The target is a RanBP2-type domain-containing protein from Glaciecola, or possibly one domain of it.

Target sequence: MQRFFRHHDRFHVYQVKSILDDAGIPCFVKNELVQGAIGEIPPMDSEPEIWLQDSEWQSKAQKILDSFYQEQAAISADNKNDWACAHCGQMNEFQFAICWKCQEPRVKDTGQS

The binder is an antibody Fv that starts as: VH: QITLKESGPTLVKPTQTLTLTCTFSGFSFSTDDLFISWIRQPPGKALEWLASIFWTDYKSYNPSLKSRLTVTKDTSKNQVVLTMTNMDPVDTATYYCARGYQLVFDYWGQGTLVTVSS VL: DIQMTQSPSSLSTSVGDRVTITCRASQDIMDAVAWYQQKPGKAPKLLIYDAKRLISGVASRFSGSGSGTDFTFTISSLQPEDVATYFCQQFHTDPLTFGQGTKLEIK

Predicted complex (target, then binder):
């Protein structure tokens, strides 16, 4: 067994857990809420952690996680800038795909922004 | 009432295969973080972890003994079985099964002494 | 493999005394330590996990502390029913390993 990942956001811990499960990596979450009568170990208020059932999986798990973060960073870098509409010049927030003023679609390779 | 109990032979000859059964009650394999382990203690020596088996049937073994060990489970019978091949007098020990939860052993069987001699 | 060096190997003291038992890990294991009590002819009993967390129902005179490589188990006031062997276990990485134990007796 081996501690692999810890985070204060339970949603993010379960996101990583899902990625590892999809890759067939045997692991479990420590410090999650437990259903039913398991024993005398009380529920923990510590951050949730992902533990590998065997330490032999450490290197593969880390490569998968690194690849996931690199992909997320690349997506974020592409899409985080506000943009000027090529048609009417109106500034639009990065989350909009269509100009709110003239309804023309965003052109990803404007370069002039 | 969580309980575990070891059963099997108490005397084994050198080169024979040891088979031990852990019968448990008061819980089932129902979560990823539950496992059953086999742990032994030679007389006057430290406890030694042998093998673990999880609900998903994932198995991990002590690398120093891996070639000699097999652990299996039958959840319909609430049993975990350890097989250890090529027994030697140095393998004389008390053998425990224990439930692992949250990475620690919260319930143990009473143990069974296995003596290996001619 | 992570080695757990426990001391002392045995201890004889009086009812009411403070008892201290130590474990040293051969590498940094953060807080991944458990402590067990085993009375003669009985199954081991888990007392403490994650170095300092008491199991529900365990008497408050038992405590654990430490982080990294040096860990301490303490009985604040020894009671007659505490006569047992005590041992630590690391769960930081496999193979899981145990201290050799400390046999505690009353004078």

The site includes the target's N-terminal M1, strand residues F28, K30 and W51, and loops around I41 and Q53. Binder residues carry H: or L: for the heavy or light chain, target residues have no prefix, and numbering is sequential along each chain. All structures and binding effects here are computed, not measured.

## Trial 1: H:L34W

What does a bulkier side chain in CDR-H1, H:L34W, do to the starting design? The calculation disfavors it. Leucine only grazes I38, and with tryptophan no reliable binding pose emerges, so the position may lack room for a large ring.

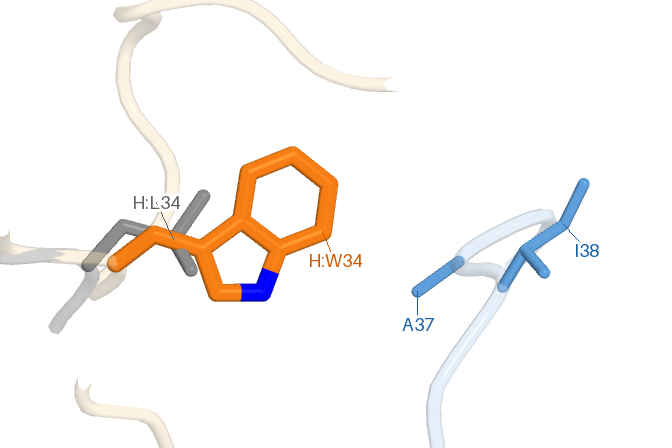
H:L34W near A37 and I38, with the old side chain gray, the new one orange and target residues blue. Throughout, dashed lines are the polar contacts of just the one model drawn; some don't hold up in repeat predictions, and the text doesn't count them.

## Trial 2: L:D50W

How does L:D50W, an acid-to-aromatic edit in CDR-L2, fare? It underperforms in silico. The aspartate forms a salt bridge with K30, whereas the variant cannot be placed confidently. Lost charge pairing and added bulk could both contribute.

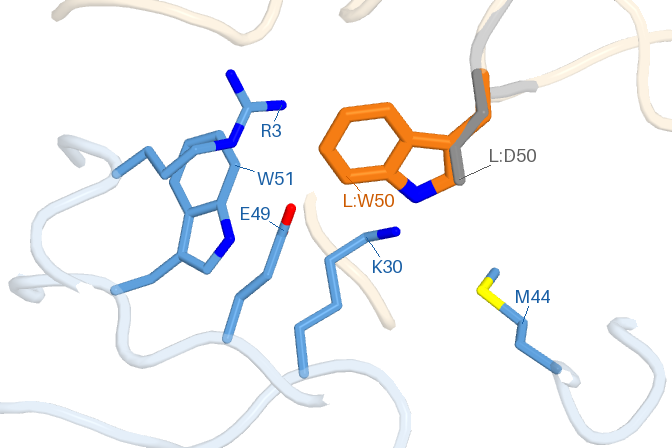
L:D50W laid onto the earlier design's pose, with R3, K30, M44 and W51.

## Trial 3: H:F35W

What if H:F35W enlarges an existing aromatic in CDR-H1? The edit is predicted to be deleterious. Phenylalanine rests against M1, and tryptophan leaves the pose uncertain, perhaps because its double ring does not fit there.

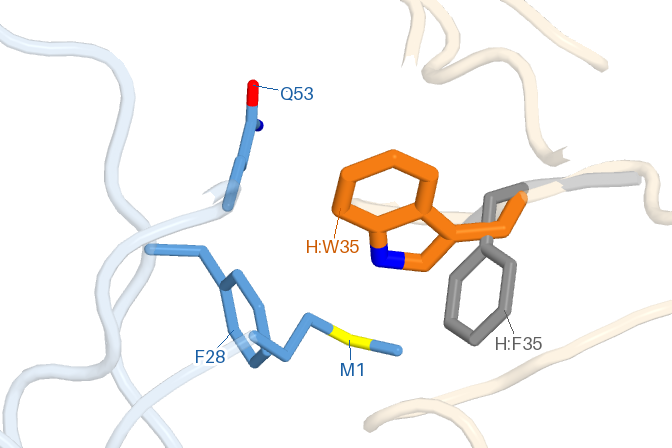
H:F35W laid onto the earlier design's pose, with M1, F28 and Q53.

## Trial 4: L:S56N

Does the polar swap L:S56N in CDR-L2 matter? It is predicted to be neutral, so the start remains the running best. Both residues touch E40 and share a backbone-to-backbone hydrogen bond with it. Asparagine adds another bond to that backbone and reaches P42, without evident benefit.

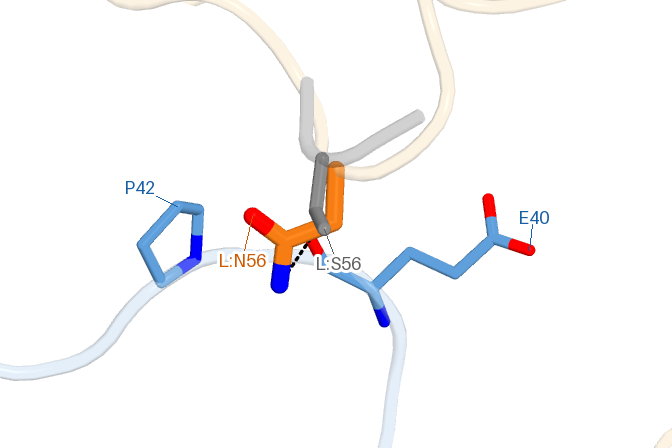
L:S56N beside E40 and P42.

## Trial 5: H:L103P

What happens when H:L103P puts proline into CDR-H3? The calculation strongly favors it, and it becomes the running best. Proline nestles against M1, F28, K30 and W51, just as leucine does. Elsewhere H:S60 gains a hydrogen bond to D54, while H:F54 loses contact with M1 and L:T93 loses its bond to Q2. These shifts hardly explain so large a gain; proline may hold the loop in a suitable shape.

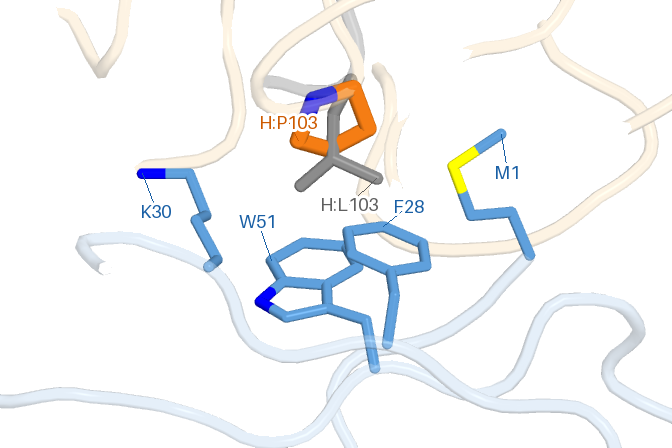
H:L103P among M1, F28, K30 and W51.

## Trial 6: H:T56D

How does an acid in CDR-H2, H:T56D, compare with the running best? It is expected to enhance affinity and is carried forward. Threonine scarcely reaches Q53, but aspartate hydrogen-bonds to it, and neighboring H:W55 now lies against it too. A carboxylate is a good acceptor for a glutamine amide, which plausibly explains the gain.

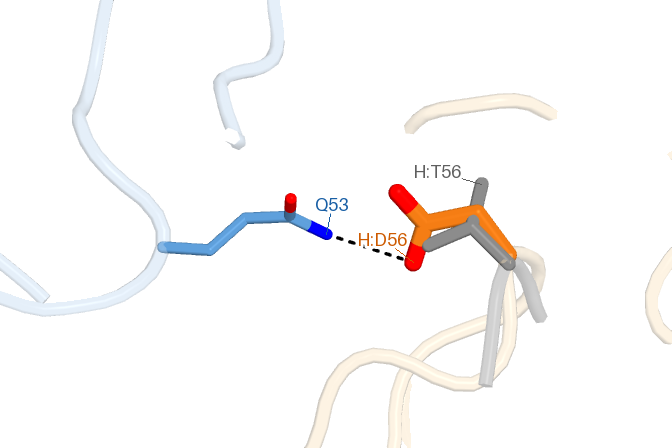
H:T56D beside Q53.

## Trial 7: L:M30D

What about an acid in CDR-L1, L:M30D? It performs about the same in silico and is not kept. Packing against R3 gives way to salt bridges with R3 and R6, and H:D106 picks up I41. The cost of stripping water from these charges may cancel their attraction.

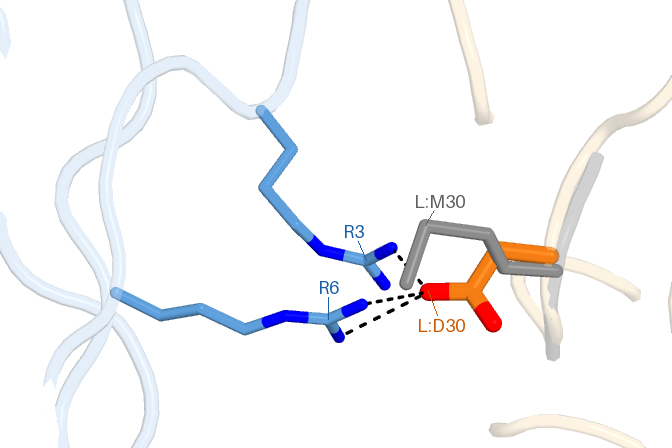
L:M30D with R3 and R6.

## Trial 8: L:L96F

How does CDR-L3 take a ring, through L:L96F? The edit is expected to reduce affinity. Either side chain contacts M1, but H:Q102 loses its hydrogen bond to the N31 backbone and L:S56 its packing against E40. The extra bulk may nudge the binder out of position.

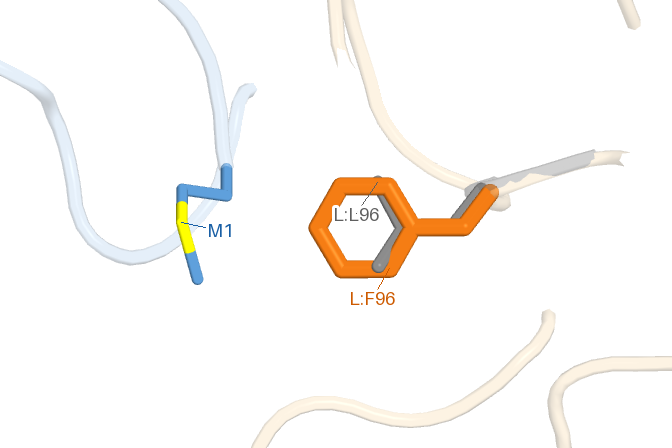
L:L96F next to M1.

## Trial 9: H:Q102F

What follows when H:Q102F trades an amide for a ring in CDR-H3? The variant underperforms in silico. Glutamine lies against K30 and I41 and hydrogen-bonds to the N31 backbone. Phenylalanine touches K30 and W51 but cannot make that bond, a likely cost. Contacts elsewhere with F28, Q53 and S46 also go, although H:K66 gains a salt bridge with E56.

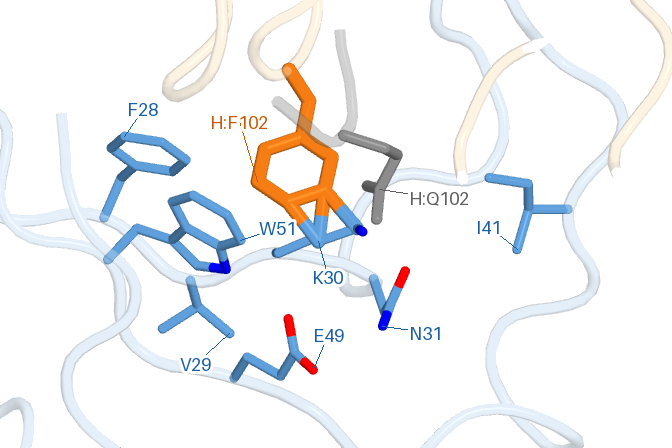
H:Q102F amid K30, N31, I41 and W51.

## Trial 10: H:F54Q

And the reverse exchange in CDR-H2, H:F54Q? It is strongly disfavored by the calculation. Phenylalanine sits against F28 and Q53, while glutamine yields no dependable pose. A flexible, polar side chain probably cannot replace that flat packing surface.

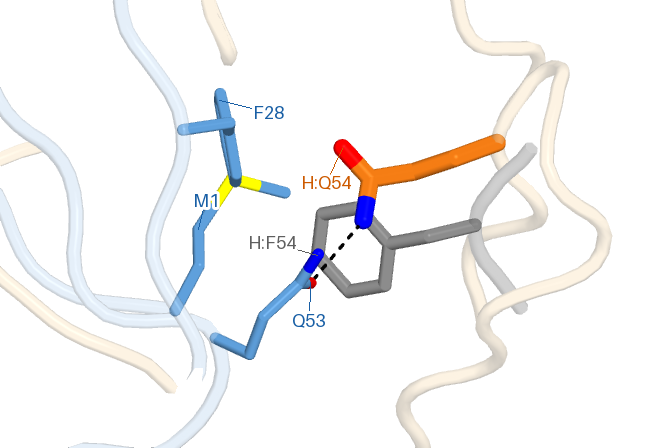
H:F54Q with M1, F28 and Q53.

## Trial 11: H:F54L

What if that position stays hydrophobic, with H:F54L? This is predicted to be highly deleterious. Without the ring against F28 and Q53, the pose is again uncertain, suggesting that shape matters here beyond hydrophobicity alone.

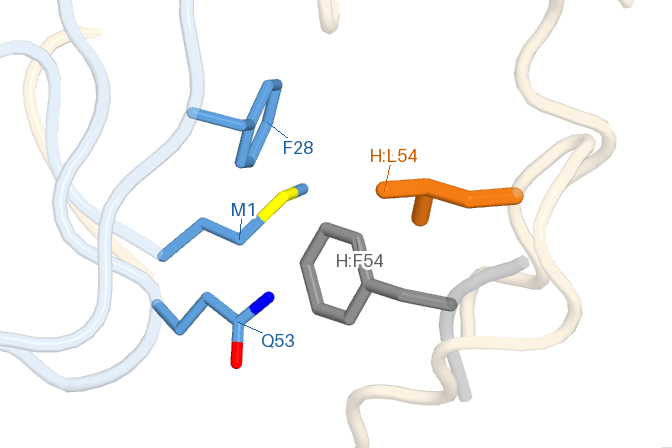
H:F54L with M1, F28 and Q53.

## Trial 12: L:D50N

What does L:D50N do by removing a CDR-L2 charge at nearly constant size? Affinity is expected to fall. The salt bridge to K30 becomes a hydrogen bond, and L:S56 loses its backbone bond with E40. Together with L:D50W, this suggests that the charge itself counts.

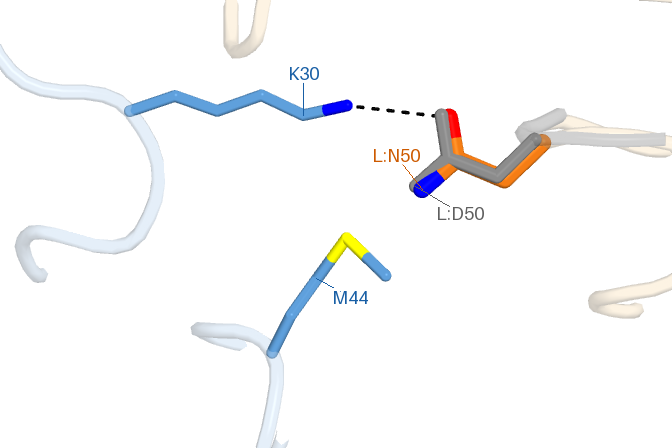
L:D50N near K30 and M44.

## Trial 13: H:D33G

How does removing a CDR-H1 side chain, with H:D33G, turn out? It is predicted to be beneficial and joins the running best. Aspartate leans on F28, which glycine only brushes. However, H:T31 now meets V34, and H:R99 and H:Q102 bond to the backbones of A37 and E32, respectively, while some packing against D54 and Q2 is lost. Glycine may let the loops settle differently, and it removes an acid that lies near the like-charged E32 in the starting design.

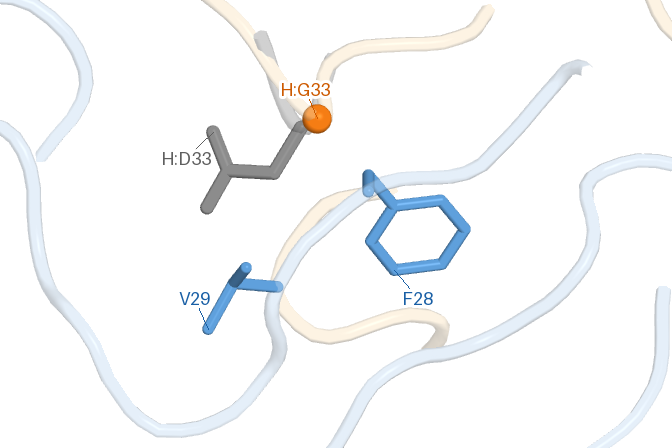
H:D33G beside F28 and V29.

## Trial 14: L:L96W

Where does tryptophan in CDR-L3, L:L96W, rank? The calculation disfavors it. Contact with M1 persists, and H:F54 and L:T93 regain packing against M1 and Q2, respectively, so the contacts do not explain the result. With phenylalanine also disfavored, leucine's smaller size may fit better.

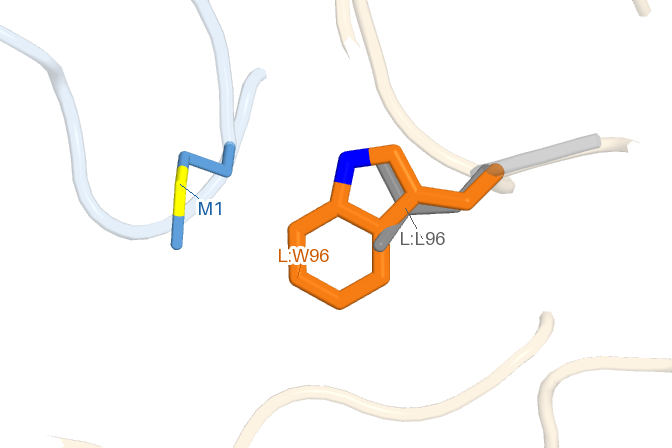
L:L96W next to M1.

## Trial 15: H:K59L

Does dropping a positive charge from CDR-H2, by H:K59L, change anything? The edit is predicted to be neutral and is set aside. Lysine only skims D54, and leucine has no lasting target contact, which suggests a peripheral position. H:Y58 loses its hydrogen bond to D54 at no apparent cost.

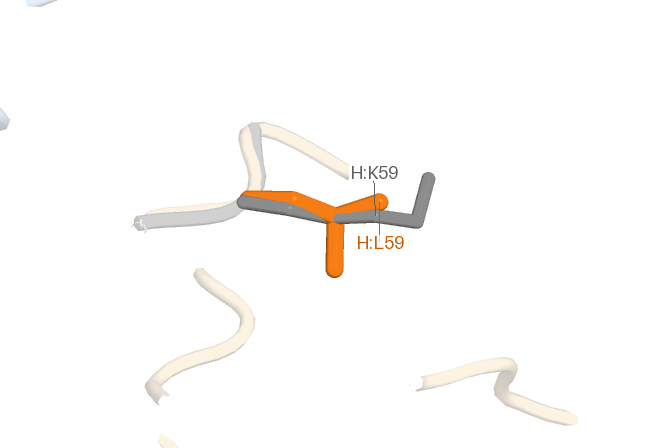
H:K59L, with no target residue close enough to draw.

## Trial 16: L:I55Q

What comes of making CDR-L2 more polar with L:I55Q? Predicted affinity hardly moves, and isoleucine stays. Glutamine gives up the packing against E40 and I41, and CDR-H1 trades contacts with V34 and A37 for I38. Meanwhile L:R53 gains contact with P43 and a salt bridge to D45, which may compensate.

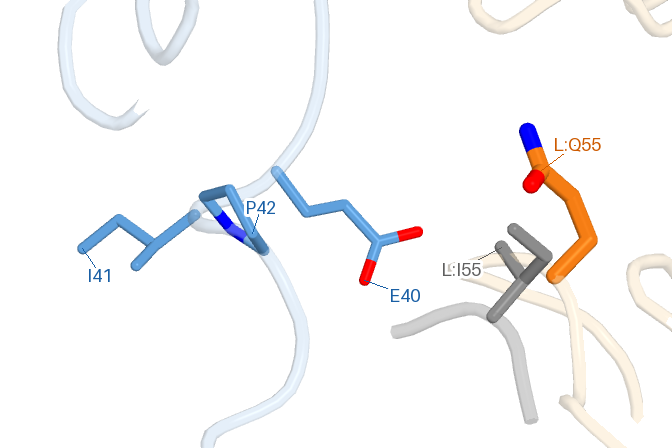
L:I55Q near E40, I41 and P42.

## Trial 17: H:F54Y

What does an added hydroxyl in CDR-H2, H:F54Y, bring? It roughly ties with the running best in silico and is not adopted. Tyrosine preserves the packing against F28 and Q53 and adds a hydrogen bond to the Q53 backbone. Set beside glutamine and leucine, it points to the ring as the important feature.

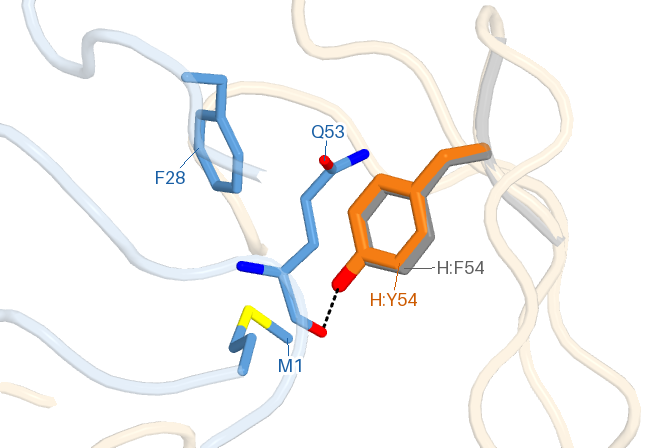
H:F54Y with M1, F28 and Q53.

## The overall best and its lessons

The best design combines H:L103P, H:T56D and H:D33G, and it far outperforms the start in silico, with a confidently predicted interface.

Its sequence: VH: QITLKESGPTLVKPTQTLTLTCTFSGFSFSTDGLFISWIRQPPGKALEWLASIFWDDYKSYNPSLKSRLTVTKDTSKNQVVLTMTNMDPVDTATYYCARGYQPVFDYWGQGTLVTVSS VL: DIQMTQSPSSLSTSVGDRVTITCRASQDIMDAVAWYQQKPGKAPKLLIYDAKRLISGVASRFSGSGSGTDFTFTISSLQPEDVATYFCQQFHTDPLTFGQGTKLEIK

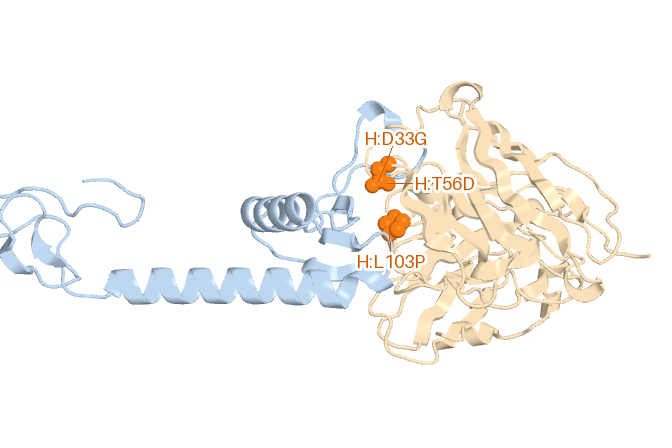
The whole final complex, with the target pale blue, the binder pale orange and the edits H:D33G, H:T56D and H:L103P as orange spheres.

The predictions favor a binder that covers M1, F28, K30 and W51 with proline at H:103, and meets M1 with phenylalanine at H:35 and leucine at L:96. They favor phenylalanine or tyrosine at H:54 against F28 and Q53, and glycine over aspartate at H:33. Among polar residues, they prefer aspartate at L:50 for K30, aspartate at H:56 for Q53, and glutamine at H:102 for the backbone around N31. H:Y58, L:Y49 and L:D94 also make broad modelled contacts, but remain untested.

The calculations argue against larger rings at H:34, H:35 and L:96, a ring at H:102, loss of the ring at H:54, and loss of the charge at L:50. They tolerate the edits tried at L:30, L:55, L:56 and H:59, where even an added hydrogen bond or salt bridge does not by itself raise predicted affinity.